User: The target is a SLAP domain-containing protein from Bacillus taeanensis: MMKQELVYEPTWKRVLSEQDHDLIEKIFERTPPPTEGEIQFIPIRAAYNHRGDLIATALIQNSKNSSFSVYELTLIYKENGTELAKHVFTIPRLHIPPHTTMPWSFLFPKEAQDKKASLIEWELVWEPAMKG

The starting minibinder is: MIDYEKYLKKMSKKELKKLLEDLKVIMFAYGGEEARKELKELLKKYGIPIDEEEPAEDIIEYLIKKIREILKQ

In silico complex, binder last:
């Protein structure tokens, strides 16, 4: 009944090319059916920048009936069940309406990383301020 | 307002493609003051001054748009 809608944070919209939009839309269309009542992260791409920060770009799928805001959100970057990085995020610009999917890039500073990542078959897992 | 197009037109296609990707990362990964700090650091690498009166997001959007236009020519 409630369909997911792909929405961009306004600042993202300002810099999206048609090519960027096509890529993100393609990934959104392949996203598995939402799990009702949950927040899920669908991987797009991970990379290191020149300083060794780990950048994980993902779709944030909000399948709740309420808005989701990123405030002191603990995210864990995992590969094959192993935690490789952990960081707390507060992103005032990002508000995710009910049943809405939005892309975002999460930067894990070098000091937040435990081990070198392969950047392959990774996931983001958030810790449970949300389980209430 | 700084004439950014003047600086961009002096850059090679290889440099412009690199700068474009780095600008996108700033826009997609950072917010607020962090984006400005990262932008200032990035543009310094290319000898490009930053307009201290403009929001970082406005500068990034303009640069990305102009780089894409230059690369299409």
């Amino acid at each position: 009944m409630m369909k997911q809608e792909l929405v961009y944070e306004p600042t993202w919209k300002r810099v999206l090319s048609e090519q960027d939009h096509d890529l993100i839309e393609k990934i959104f269309e392949r996203t598995p059916p939402p799990t009702e009542g949950e927040i899920q992260f669908i991987p797009i791409r991970a990379a290191y920048n020149h300083r060794g920060d780990l950048i994980a770009t993902a779709l944030i799928q909000n399948s709740k009936n309420s808005s989701f805001s990123v405030y002191e959100l603990t995210l864990i970057y995992k590969e094959n069940g192993t935690e490789l990085a952990k960081h707390v995020f507060t992103i005032p610009r990002l508000h995710i309406p009910p049943h809405t999917t939005m892309p975002w890039s999460f930067l894990f500073p070098k000091e937040a990383q435990d081990k070198k990542a392969s950047l392959i078959e990774w996931e983001l897992v958030w810790e449970p301020a949300m389980k209430g | 307002m700084i004439d950014y197009e003047k600086y961009l037109k002096k850059m090679s296609k290889k440099e412009l493609k690199k700068l474009l990707e780095d600008l996108k990362v700033i826009m997609f990964a950072y917010g607020g003051e962090e984006a400005r700090k990262e932008l200032k650091e990035l543009l310094k690498k290319y000898g490009i001054p930053i307009d201290e009166e403009e929001p970082a997001e406005d500068i990034i959007e303009y640069l990305i748009k102009k780089i894409r236009e230059i690369l299409k020519q």

Where do they meet?

Model: All structures and binding effects here are computed, not measured. On binder helix 2, Val25, Met27, Phe28 and Ala29 cover target Thr11, Trp12, Val15, Ile55 and Ser105, while Lys24 pairs with target Asp20. Helix 3 offers glutamates to target Arg51, and helix 4 runs past target Arg14, Val15 and Ser17. Each candidate is compared with its parent, the best design so far.

User: What does M27Y do?

Model: It is predicted to diminish binding. Binder Met27 rests against target Thr11 and Val15, whereas the tyrosine candidate cannot be placed reliably. A rigid ring may fit poorly where a flexible chain sits.

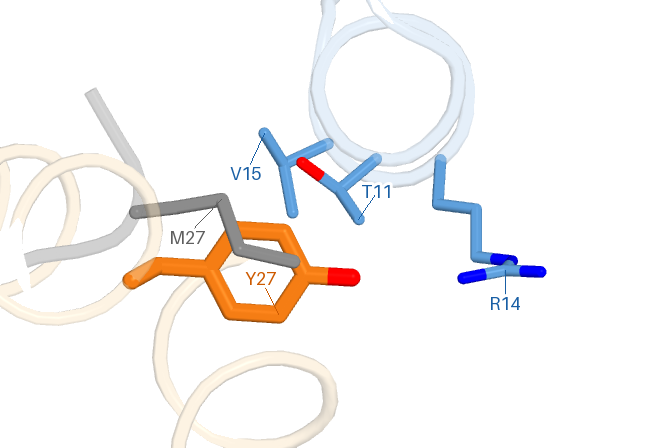
M27Y is shown with the old side chain gray, the new one orange, and target Thr11, Arg14 and Val15 blue. The close-ups each come from a single predicted structure, whose polar contacts are dashed; the text counts only contacts that most of the models share.

User: And E41N, in helix 3?

Model: Predicted affinity is about the same, so the parent stays. Binder Glu41 forms a salt bridge with target Arg51, while asparagine makes no lasting contact. Binder Phe28 gains a backbone hydrogen bond to target Trp12. The bridge seems dispensable here.

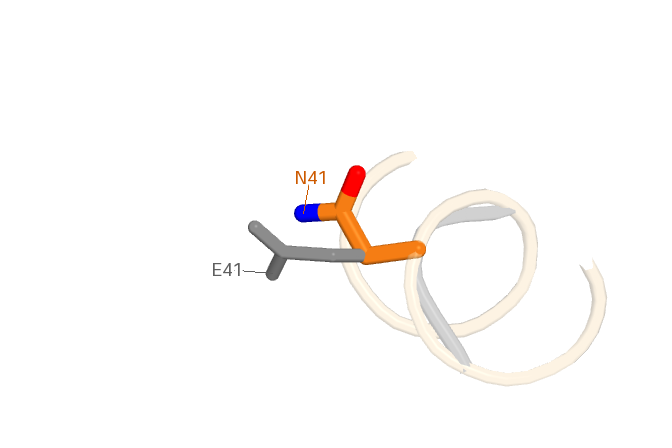
E41N is shown with the old binder laid onto the new pose.

User: What about F28I, E57L and E61K together?

Model: They bring a predicted loss. In the parent, Phe28 lies against target Trp12 and Val15, Glu57 grazes target Arg14, and Glu61 pairs with that arginine. The new arrangement is uncertain. Losing the ring or putting lysine beside arginine could hurt, but neither is isolated.

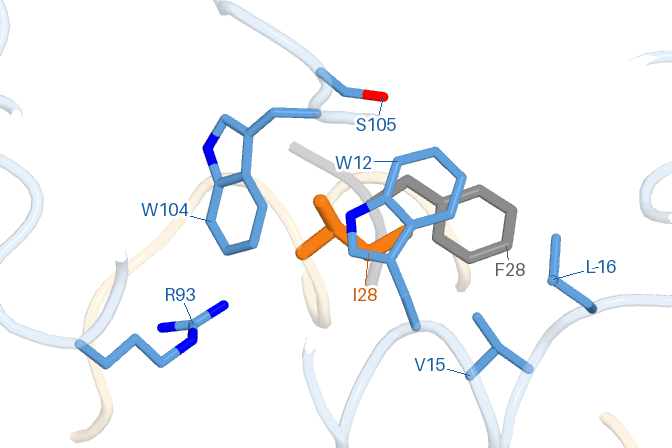
F28I is shown with target Trp12, Val15, Trp104 and Ser105.

User: How do Y30Q, E61W and R68W fare?

Model: This candidate is less likely to bind, by the model. The parent's Tyr30 contacts target Arg93 and Leu107, its Glu61 pairs with target Arg14, and its Arg68 hydrogen-bonds to the backbone of target Val15. With all three changed and no dependable pose, the cause stays open.

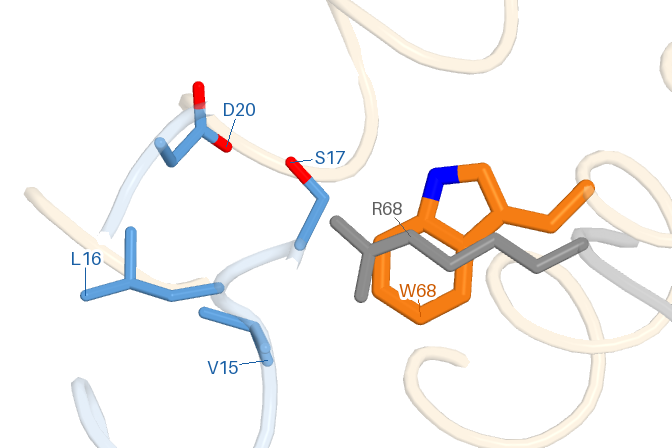
R68W is shown with target Val15, Leu16, Ser17 and Asp20.

User: What about E57Y alone?

Model: Predicted affinity decreases. Binder Glu57, on helix 4, only brushes target Arg14, yet tyrosine leaves the docking uncertain. A bulky neutral ring may suit this positively charged spot poorly.

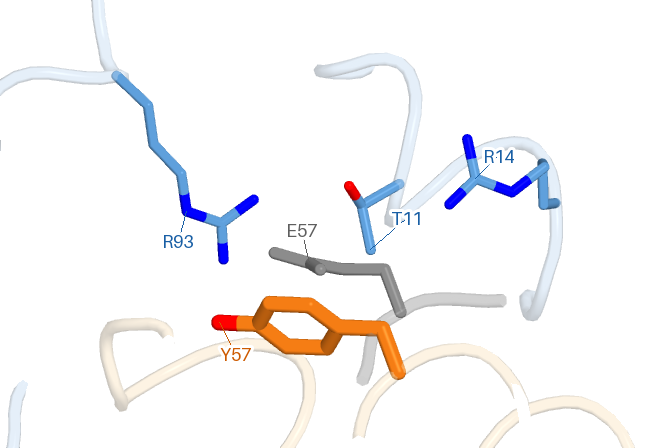
E57Y is shown with target Thr11, Arg14 and Arg93.

User: And Y30H, in the loop after helix 2?

Model: It is predicted to boost binding, and this candidate becomes the parent. Histidine keeps tyrosine's backbone hydrogen bond to target Arg93 but eases away from target Leu107. Binder Phe28 gains a backbone hydrogen bond to target Trp12. That bond also appears with E41N to no benefit, so the contacts do not fully explain the gain.

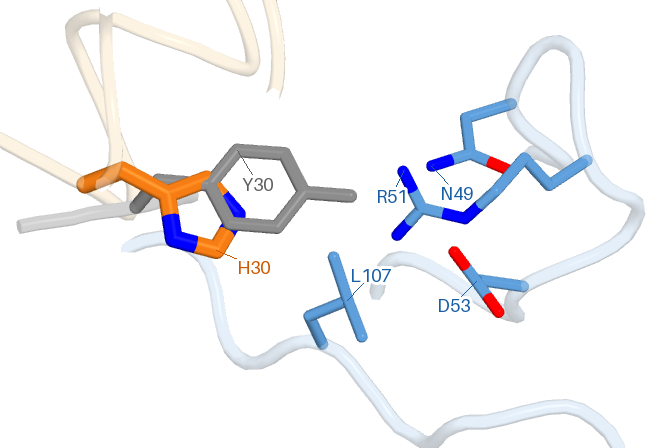
Y30H is shown with target Asn49, Arg51, Asp53 and Leu107.

User: What happens with D22T?

Model: The result is a predicted loss. Binder Asp22, on helix 2, skims target Tyr48, Asn49 and His50, and threonine keeps only a faint touch on His50. Aspartate may suit this polar edge better, though such light contacts are thin evidence.

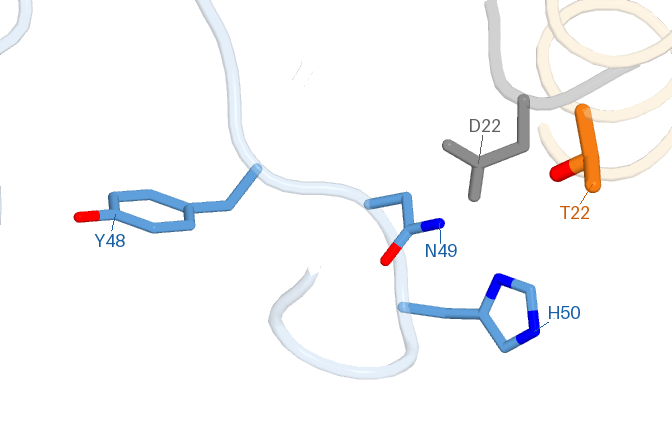
D22T is shown with target Tyr48, Asn49 and His50.

User: And E38D?

Model: Predicted binding holds level, and the parent stays. Either acid on binder helix 3 forms a salt bridge with target Arg51, so the shorter reach appears sufficient.

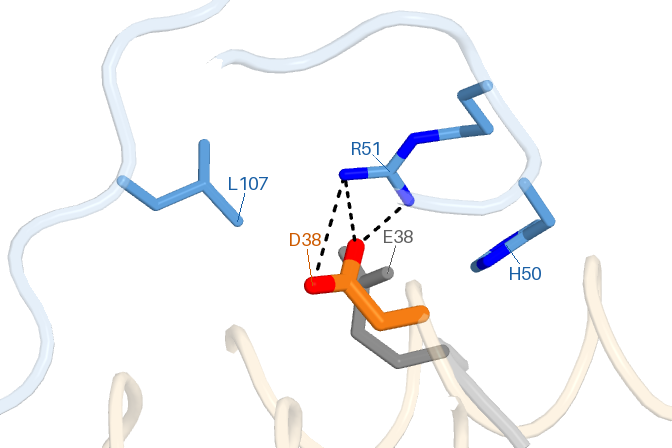
E38D is shown with target His50, Arg51 and Leu107.

User: What do A29R, E38F and E61L do together?

Model: Predicted affinity decreases sharply. Binder Ala29 sits against target Ser105, while binder Glu38 and Glu61 pair with target Arg51 and Arg14, respectively. No reliable complex emerges for the candidate. Crowding at position 29 and removal of the acids are plausible causes that cannot be separated.

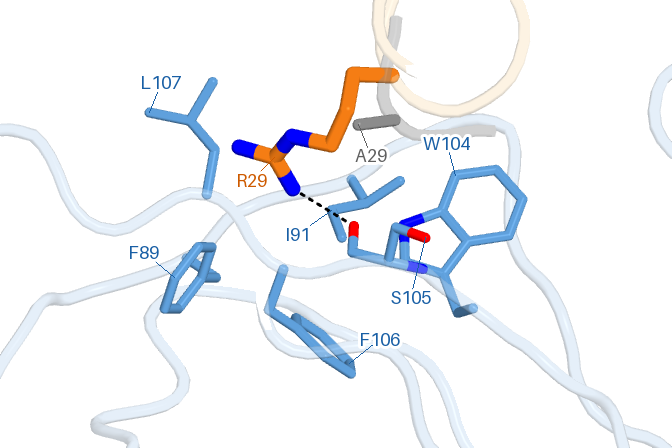
A29R is shown with target Trp104, Ser105, Phe106 and Leu107.

User: What about E61M alone?

Model: This replacement is predicted to diminish binding. Methionine lies against target Arg14 and Val15 but cannot form glutamate's salt bridge. Binder Asp58 also loses its bridge to Arg14, and binder Phe28 its hydrogen bond to target Trp12. Nonpolar contact apparently does not make up for the charge.

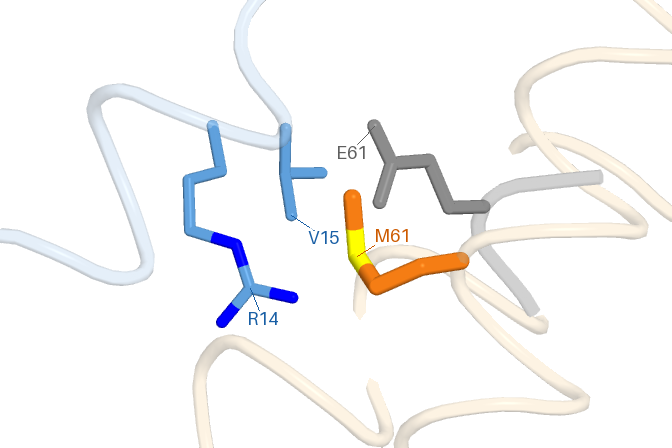
E61M is shown with target Arg14 and Val15.

User: And E21F, in helix 2?

Model: It gives a large predicted gain and is carried forward. Glutamate hardly reaches target Arg45, whereas phenylalanine settles against target Arg45, Ala47 and Asn49. Next door, binder Asp22 now rests against target His50 and hydrogen-bonds to its backbone. The ring probably covers surface that glutamate leaves open, extending the interface along helix 2. Even an arginine offers nonpolar surface through its carbon chain.

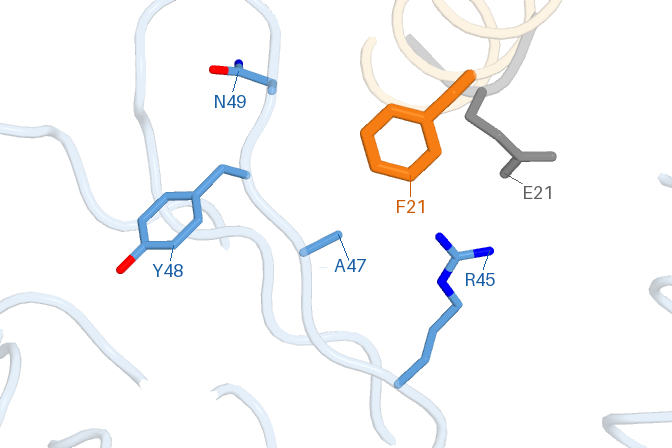
E21F is shown with target Arg45, Ala47, Tyr48 and Asn49.

User: How does E54M fare?

Model: There is little predicted change, so it is not kept. Neither side chain at this binder loop position holds a contact with the target.

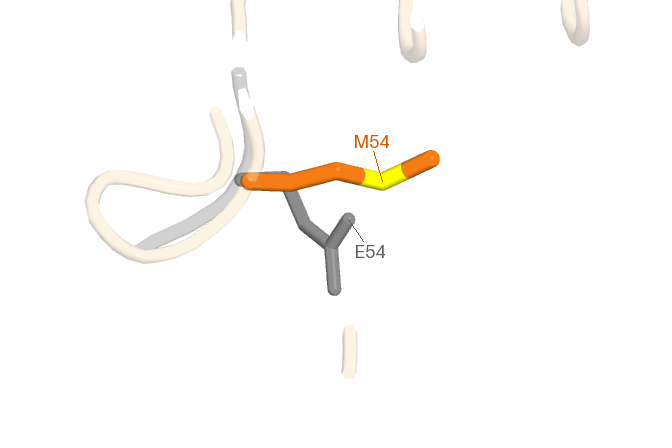
E54M is shown in close-up.

User: What about L8A, K45F and I50F?

Model: Predicted affinity increases, and all three enter the parent. On binder helix 3, Phe45 leans on target His50, as lysine does before the replacement. Binder positions 8 and 50 make no persistent target contact in either form, and binder His30 loosens a contact with target Leu107 that is present in the parent. An aromatic partner may suit target His50, but effects within the binder's fold could also be responsible.

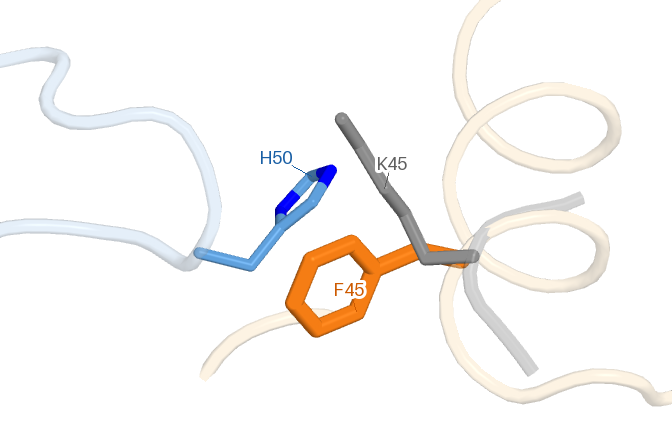
K45F is shown with target His50.

User: And L42N?

Model: By the model, it is about as likely to bind, and the parent stays. Binder Leu42 rests against target His50, while asparagine only grazes His50 and Arg51. Binder Asp22 also loses its hold on His50, suggesting that this edge tolerates some loosening.

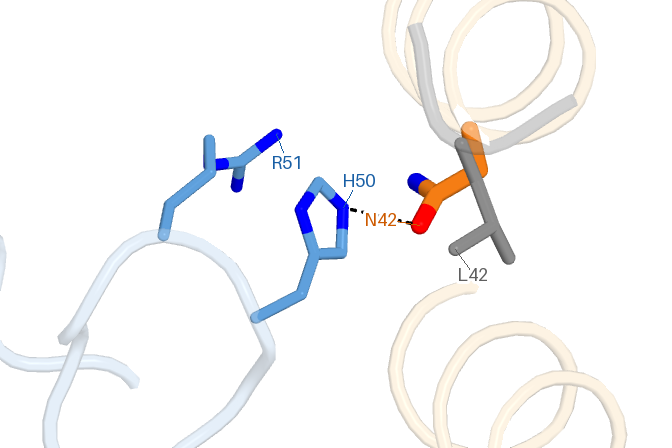
L42N is shown with target His50 and Arg51.

User: What do E57T, I64T and R68M do on helix 4?

Model: Predicted affinity is essentially unchanged, so none is kept. Binder Thr57 hydrogen-bonds to target Arg14 in place of the parent's salt bridge, and binder Thr64 keeps isoleucine's contact with target Val15. Binder Met68 still touches target Ser17 but lacks arginine's bonds to target Val15 and Asp20. Binder Lys24 gains contact with Val15, so opposing effects may cancel.

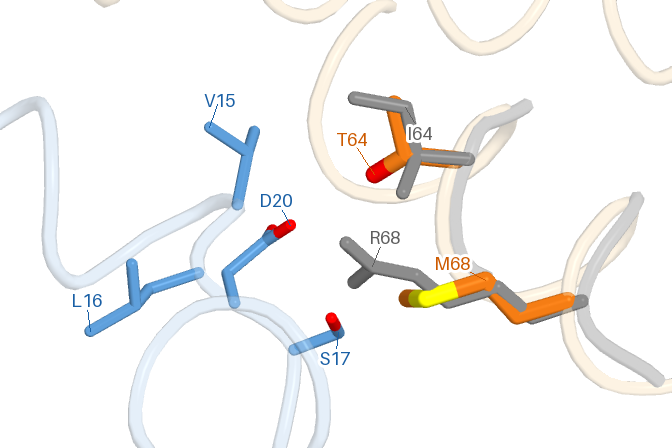
R68M and I64T are shown with target Val15, Leu16, Ser17 and Asp20.

User: And I2V?

Model: The prediction scarcely moves, and the parent stands. Near the binder's amino terminus, neither residue engages the target consistently.

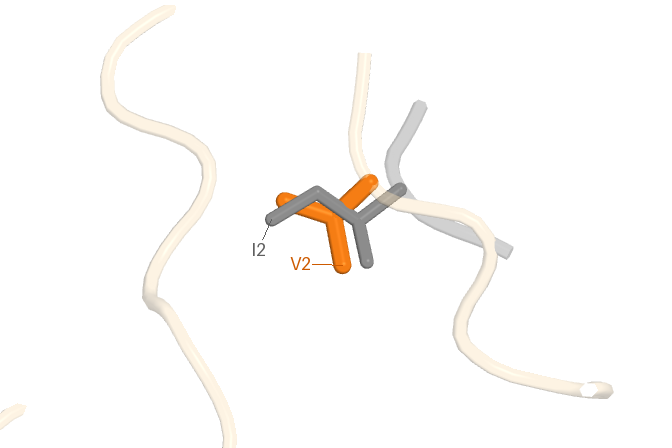
I2V is shown in close-up.

User: What happens with E41L?

Model: The candidate is less likely to bind, by the model. Binder Glu41's salt bridge with target Arg51 gives way to a glancing touch. Asparagine loses that bridge without penalty in an earlier parent, so the position may prefer a polar residue more than it needs a charge.

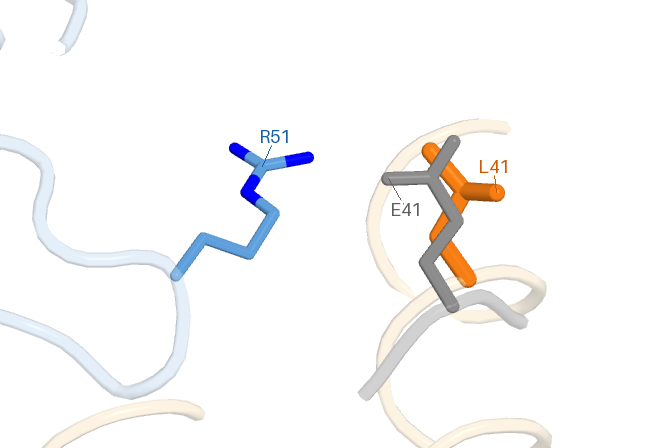
E41L is shown with target Arg51.

User: How about H30F?

Model: Predicted binding is comparable, and histidine stays. Binder His30 only skims target Leu107, while phenylalanine sits firmly against it. Closer contact with that leucine seems to add little.

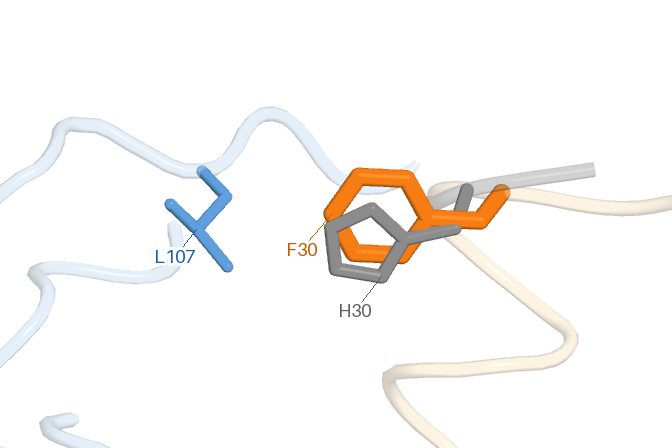
H30F is shown with target Leu107.

User: And K65N?

Model: It is predicted to be neutral and is not kept. Neither lysine nor asparagine at this helix 4 position maintains contact with the target.

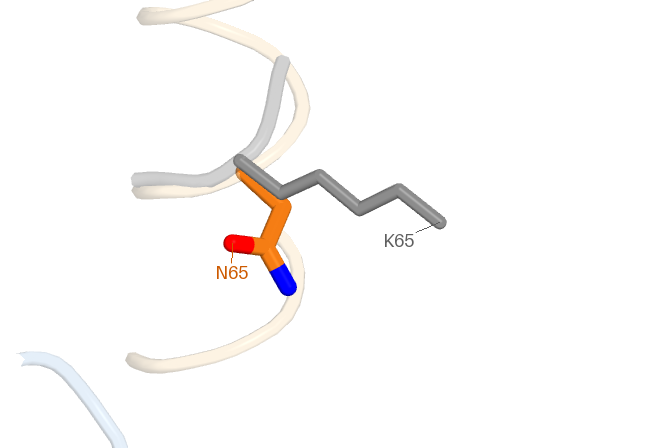
K65N is shown in close-up.

User: Which design is best overall?

Model: The one carrying L8A, E21F, Y30H, K45F and I50F, with a large predicted gain over the start and a confidently modelled interface: MIDYEKYAKKMSKKELKKLLFDLKVIMFAHGGEEARKELKELLKFYGIPFDEEEPAEDIIEYLIKKIREILKQ

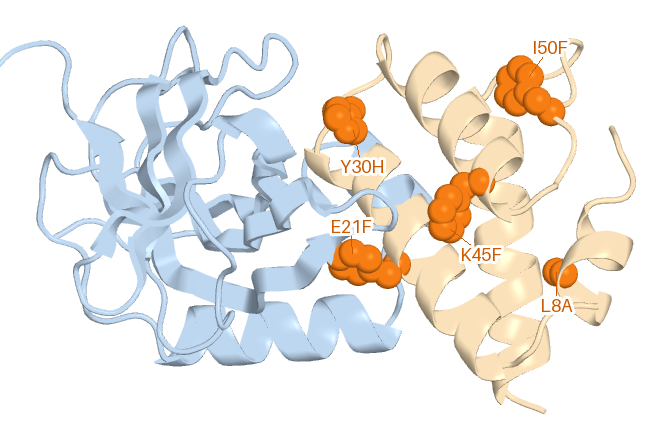
The final complex is shown with the target pale blue, the binder pale orange, and side chains that differ from the start as orange spheres.

User: What does this target want from a binder?

Model: The predictions favor a largely nonpolar face on helix 2. The clearest gain comes from binder Phe21, which in the final design covers target Ala47, Asn49 and Ile55. Binder Val25, Met27, Phe28 and Ala29 continue that face across target Ile55, Val15, Trp12 and Ser105, with Phe28 also bonding to the backbone of Ser105.

Around it, they favor polar partners: binder Asp22 at target His50, and an acid at binder position 61 for target Arg14, which binder Glu57 and Asp58 also engage. Binder Lys24 and Arg68 pair with target Asp20. Facing target Arg51, either acid serves at binder position 38, and a polar residue seems preferred at 41. At binder position 30, histidine outranks tyrosine and is matched by phenylalanine. Binder Phe45 is supported only together with Ala8 and Phe50.

The predictions argue against tyrosine at binder position 27 or 57, threonine at 22, leucine at 41 and methionine at 61. Every candidate that replaces binder Glu61 shows a predicted loss, though only E61M isolates that position.